Q: What surface does this minibinder cover on its target, an HTH araC/xylS-type domain-containing protein?

Target: MSSEPLRKEVARATLSSRVSSLISVQLTRGKVGVEAVASQLHMSRYTLHKKLKREGLTFARLLEDVRRRQALSYMQDKTKPLVEIAEQLGFSELSAFSRAFKRWMGTSPAEYRSIRLS

Starting binder: MPFTPEDRERFLDLERRFLRQLREVREAEARFRGSRPAEQDLIDKKDALYDALFEIIDFVRERAAA

Folding the sequences together gives this model.
């Protein structure tokens, strides 16, 4: 029982987990998008769209989840400038990051740091 | 096989989303001058446009297969 599921999980991660991993790597390189991920998976954009849809997911949702998780990690270092965090998460500007963060956490990034560090 | 009223309403919703995303891409192209943050913003908007297009394609193909 345990060997069969573990072997499959090691050898063949779900498509969504593979996509999330590729997103994470590409964000550390400063640029992320469907075309780059699809190319690494040897798929067209449309094929990737259909396969994710069968899992009830979209690329946009996966990107948002990765950005949110990484944002929370980066925020722990209070000396890291918010503009640098926004850039490393692939946001076009700090205000876009702030709006997304407020949507995710209910407070702005600056407010979140203030409350946590006060 | 005629479209139901629900099919027409769904198609109109998909079309409105697509046209909104197209406007977003055009506006992003008009404002940005090739910086890395501007490039990523344009990539994001183009990806959203393709998502909207694929929803229309999926709707039409599912209907044609029925």
């Amino acid at each position: 029982m345990s060997s069969e599921p573990l072997r499959k999980e090691v050898a063949r991660a779900t498509l969504s987990s593979r996509v999330s991993s590729l997103i994470s790597v590409q964000l550390t390189r400063g640029k992320v998008g469907v075309e780059a991920v699809a190319s690494q998976l040897h798929m067209s954009r449309y094929t990737l769209h259909k396969k994710l849809k069968r899992e009830g997911l979209t690329f946009a949702r996966l990107l948002e989840d990765v950005r949110r998780r990484q944002a929370l990690s980066y925020m722990q270092d209070k000396t890291k400038p918010l503009v640098e965090i926004a850039e490393q998460l692939g946001f076009s500007e700090l205000s876009a990051f702030s709006r997304a963060f407020k949507r995710w956490m209910g407070t702005s990034p600056a407010e979140y740091r203030s409350i946590r560090l006060s | 096989m005629p479209f139901t009223p629900e099919d027409r309403e769904r198609f109109l919703d998909l079309e409105r989303r697509f046209l909104r995303q197209l406007r977003e891409v055009r506006e992003a192209e008009a404002r940005f001058r090739g910086s890395r943050p501007a490039e990523q913003d344009l990539i994001d908007k183009k990806d959203a446009l393709y998502d909207a297009l694929f929803e229309i394609i999926d709707f039409v193909r599912e209907r044609a297969a029925a």

A: The binder's second helix lies across target helices and loops, a surface with exposed backbone and many basic side chains. The structures and binding effects here are all computed, with nothing measured. Each trial edits the reference, meaning the best design so far.

Q: What happens in trial 1, with D51M and D58T?

A: Binder D51 grazes target H49 and A60, while D58 hydrogen-bonds to target Y46 and H49 and forms a salt bridge with K53. Predicted binding is weaker. M51 rests against H49, but the neutral T58 loses those polar bonds, a plausible cost.

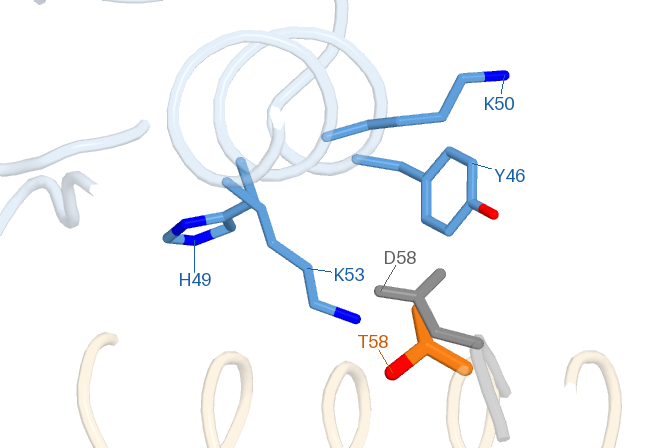
D58T near Y46, H49, K50 and K53, with the old side chain gray, the new orange and target residues blue. Only one of the repeated predictions is pictured each time, with dashes for its possible hydrogen bonds; the text counts only contacts that most of the models share.

Q: And trial 2, R36K with D58E?

A: Binder R36 hydrogen-bonds to the target's G30 backbone, and D58 has the same three partners. Again, predicted binding is weaker. K36 finds no lasting contact, and E58 bonds only to target Y46. Both charges are preserved, so side-chain geometry probably matters.

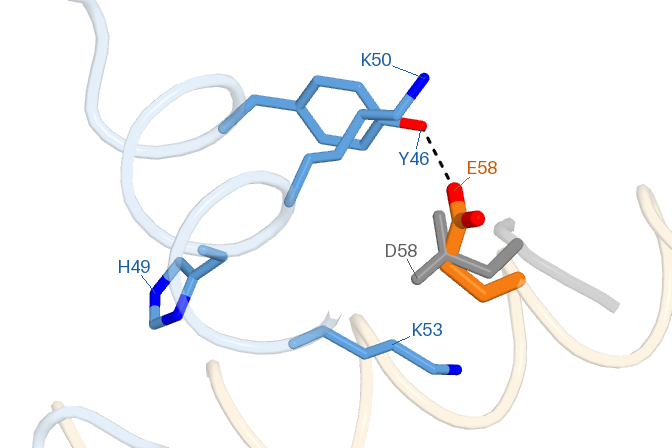
D58E beside target Y46, H49, K50 and K53.

Q: What about Q40F and D58T in trial 3?

A: Binder Q40 bonds to the target's V32 backbone and nestles against G90; D58 holds target Y46, H49 and K53. Predicted binding is much weaker, with no reliable placement of the binder. Phenylalanine cannot make glutamine's hydrogen bond, which may compound losing D58.

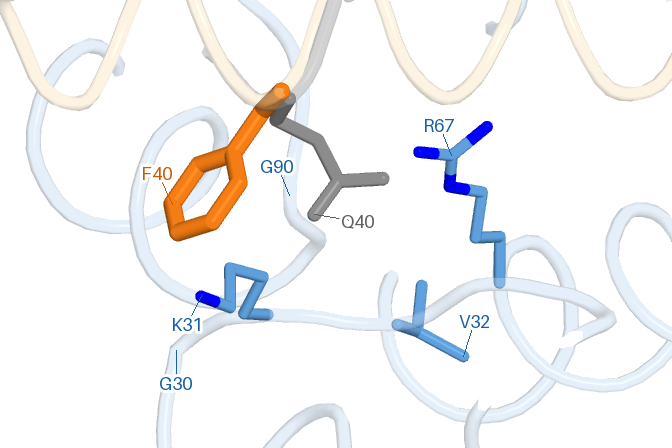
Q40F laid onto the reference pose, near target K31, V32 and G90.

Q: Trial 4 pairs F54I with R61W. What follows?

A: Binder F54 lies against target R45, Y46 and H49, while R61 only brushes Y46. The pair gives much weaker predicted binding. The new contacts are uncertain; losing the flat ring or adding a bulky tryptophan could be responsible.

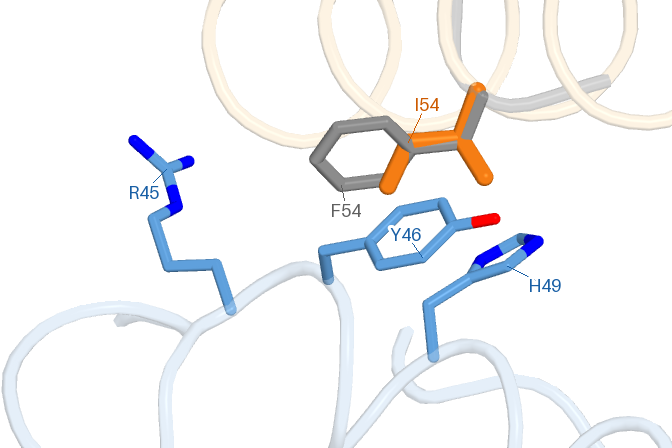
F54I among target R45, Y46 and H49.

Q: How do P37G and R61E fare in trial 5?

A: Binder P37 skims target F91 and S92, and R61 skims target Y46. Predicted binding is stronger, and this becomes the reference. E61 hydrogen-bonds to Y46 and pairs with target K50, G37 stays marginal, and binder R36 gains a salt bridge to target E87. An acid likely suits this basic patch, though either edit may contribute.

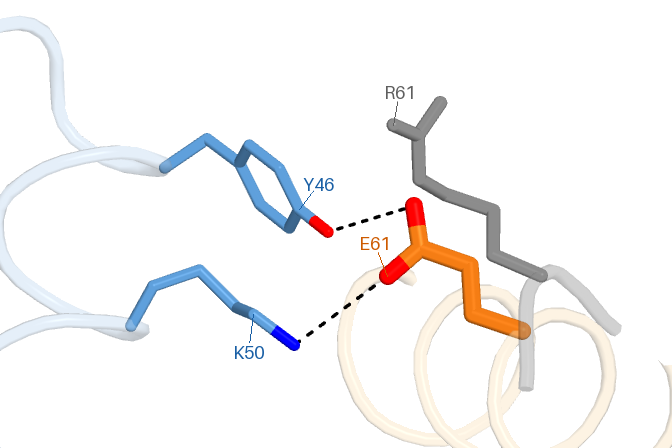
R61E beside target Y46 and K50.

Q: And I43E with D47T, in trial 6?

A: Binder I43 lightly touches the target's K31–G33 loop. Binder D47 sits against target V34, bonds to its backbone and forms a salt bridge with R45. Predicted binding becomes much weaker. E43 meets G33, while T47 shifts to target F59 and A60, contacts that probably cannot replace the aspartate's bonds.

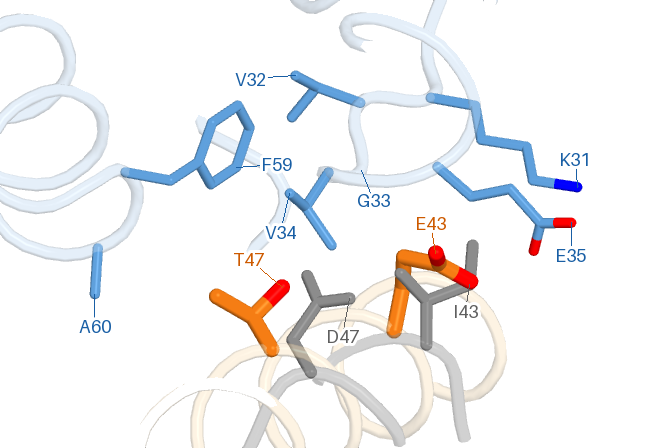
D47T and I43E near target G33, V34, F59 and A60.

Q: What do R20D and Y50E do in trial 7?

A: R20, on the binder's first helix, has no regular target partner; Y50 leans on target R45. The result is weaker predicted binding. E50 adds a salt bridge to R45, but binder R36 loses target E87. One new charge pair apparently need not improve the whole interface.

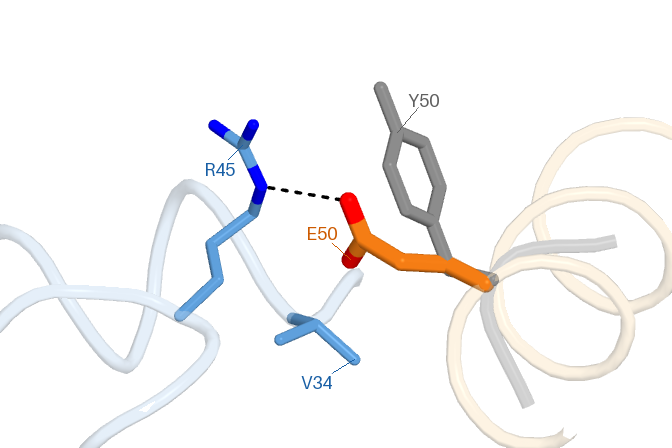
Y50E beside target V34 and R45.

Q: How does trial 8 go, with G37P and D47S?

A: Binder G37 grazes target S92, and D47 holds target V34 and R45. Predicted binding is much weaker. The restored proline contacts S92, but S47 scarcely reaches V34, and binder R36 loses target G30 and E87. Short, uncharged serine seems a poor substitute, although the proline may share the blame.

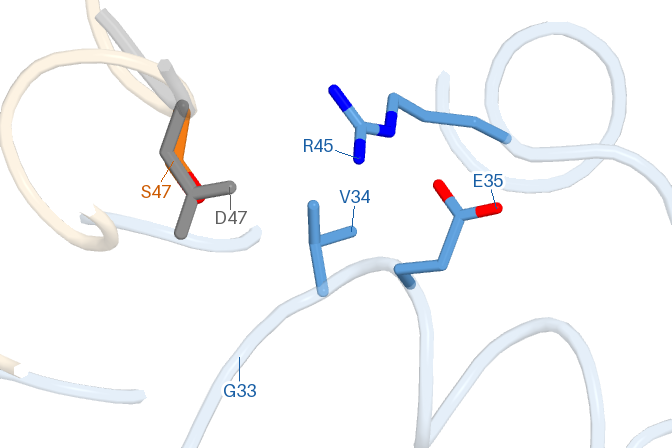
D47S near target G33, V34 and R45.

Q: What about trial 9, E15Q and D41N?

A: Binder E15, on the first helix, has no persistent target contact, and D41 just brushes target S92. Predicted binding is stronger, so both edits join the reference. The contacts at both positions are unchanged and do not explain the gain.

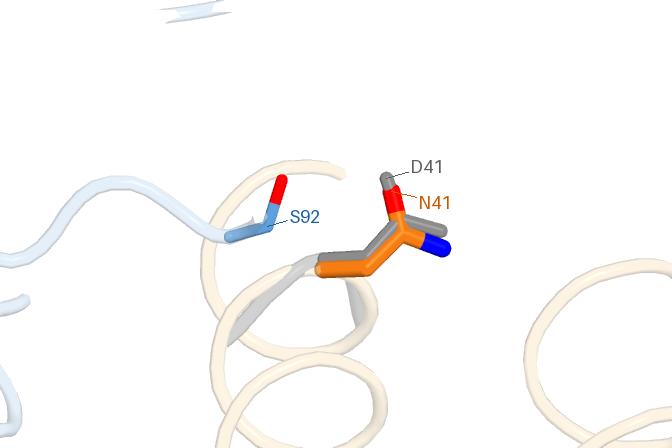
D41N beside target S92.

Q: Trial 10 combines R36A and D47T. With what effect?

A: Binder R36 now bonds to the target backbone at G30 and F91 and rests on E87; D47 still holds target V34 and R45. Predicted binding is much weaker, and no dependable pose emerges. Removing two backbone anchors together is a likely cause.

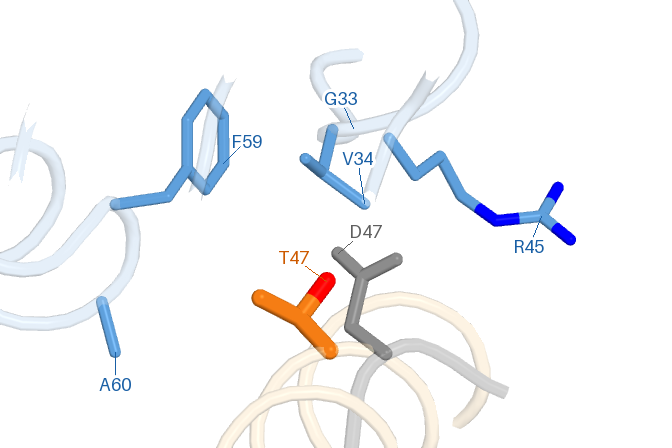
D47T near target V34, R45, F59 and A60.

Q: And D47L with I57R, in trial 11?

A: Binder D47 engages target V34 and R45, while I57 lies against target Y46. Here too predicted binding is much weaker, leaving the binder's position unresolved. Leucine cannot make aspartate's polar bonds, and arginine may be unwelcome near a basic surface.

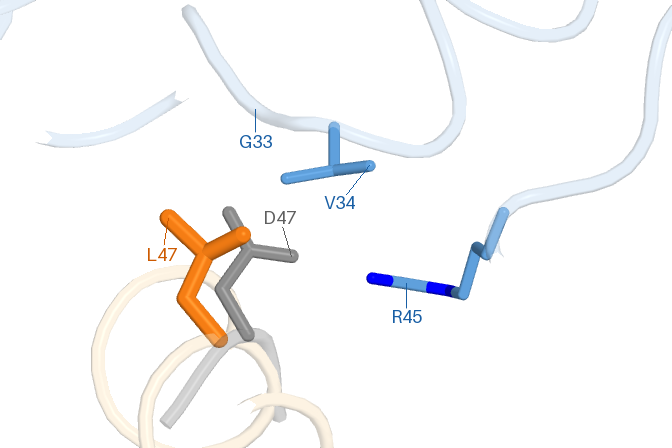
D47L laid onto the reference pose, near target G33, V34 and R45.

Q: What comes of R36A and Y50E in trial 12?

A: Binder R36 spans target G30, F91 and E87, and Y50 touches target R45. Much weaker predicted binding follows. E50 again pairs with R45, but A36 has no stable partner, and binder E61 loses its bridge to target K50. Alanine is presumably too short to reach the loops.

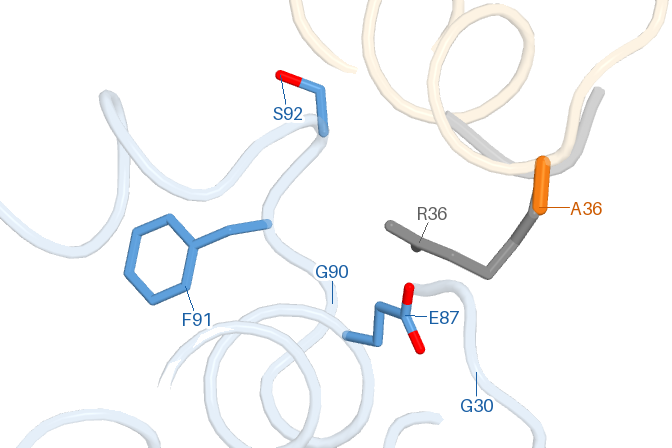
R36A near target G30, E87 and F91.

Q: How about trial 13, D44N and F54L?

A: Binder D44 skims target S92, and F54 covers target R45, Y46 and H49. Predicted binding is much weaker. N44 makes only glancing contacts; L54 keeps Y46 and H49 but loses R45. As with isoleucine, the missing ring may matter, though so may D44's lost charge.

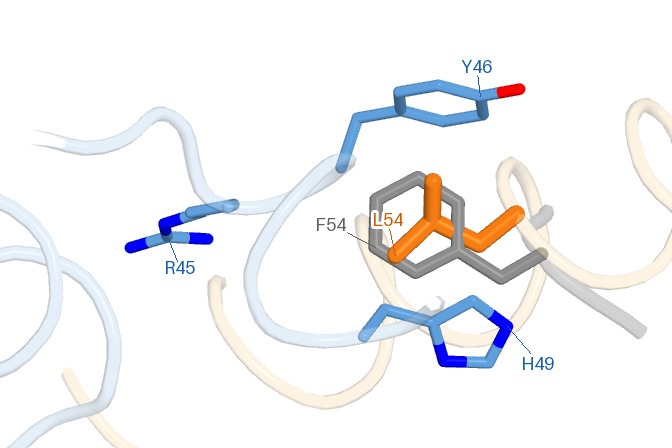
F54L among target R45, Y46 and H49.

Q: And when trial 14 combines D44N with D47T?

A: Binder D44 lies near target S92, and D47 bonds to target V34 and R45. This also makes predicted binding much weaker. N44 remains peripheral, while T47 touches target V34 and F59 without either of aspartate's bonds, again suggesting that packing is not enough there.

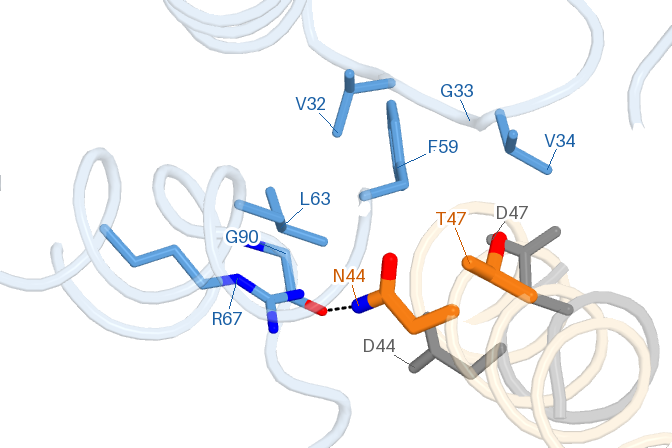
D47T and D44N near target V32, V34, F59 and R67.

Q: What do R36A and I43E give in trial 15?

A: Binder R36 holds target G30, F91 and E87, while I43 rests on target K31. Predicted binding comes out much weaker. A36 loses those contacts and E43 moves to target G33, probably loosening the hold on that loop.

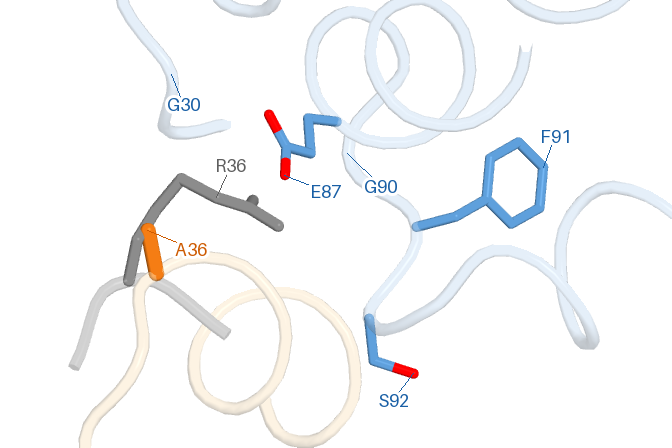
R36A beside target G30, E87 and F91.

Q: And trial 16, R36L with I57Y?

A: Binder R36 has those same partners, and I57 contacts target Y46. Predicted binding is weaker. Y57 keeps the Y46 contact, and L36 settles against target K31, which may partly offset its inability to bond to the backbone.

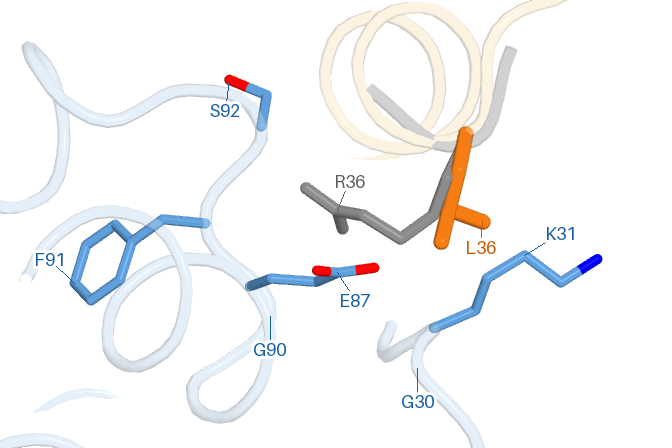
R36L near target G30, K31, E87 and F91.

Q: Which design is best overall?

A: The reference from trial 9, carrying E15Q, P37G, D41N and R61E. Its predicted binding is much stronger than the starting binder's, and its interface is modelled with confidence.

Its sequence: MPFTPEDRERFLDLQRRFLRQLREVREAEARFRGSRGAEQNLIDKKDALYDALFEIIDFVEERAAA

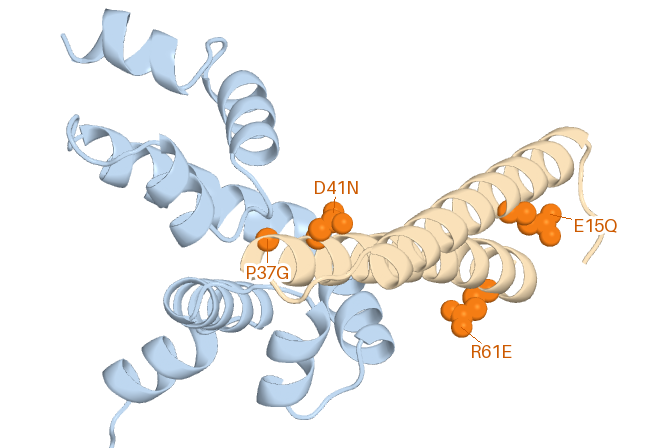
The final complex, with the target pale blue, the binder pale orange and side chains that differ from the start as orange spheres.

Q: What does this target want from a binder?

A: The predictions favor hydrogen bonds to exposed target backbone, from a long arginine at binder position 36, glutamine at 40 and aspartate at 47, which also pairs with target R45. They favor phenylalanine at 54, flanked by Y50 and I57, over target R45, Y46 and H49. Acids suit the target's lysines: binder E39 meets K31, D58 and E62 meet K53, and E61 meets K50.

Because the edits come in pairs, individual preferences are inferences. Still, the predictions argue against replacing binder R36, Q40, D47, F54 or D58, placing glutamate at 43 or 50, or trading a backbone hydrogen bond for packing alone.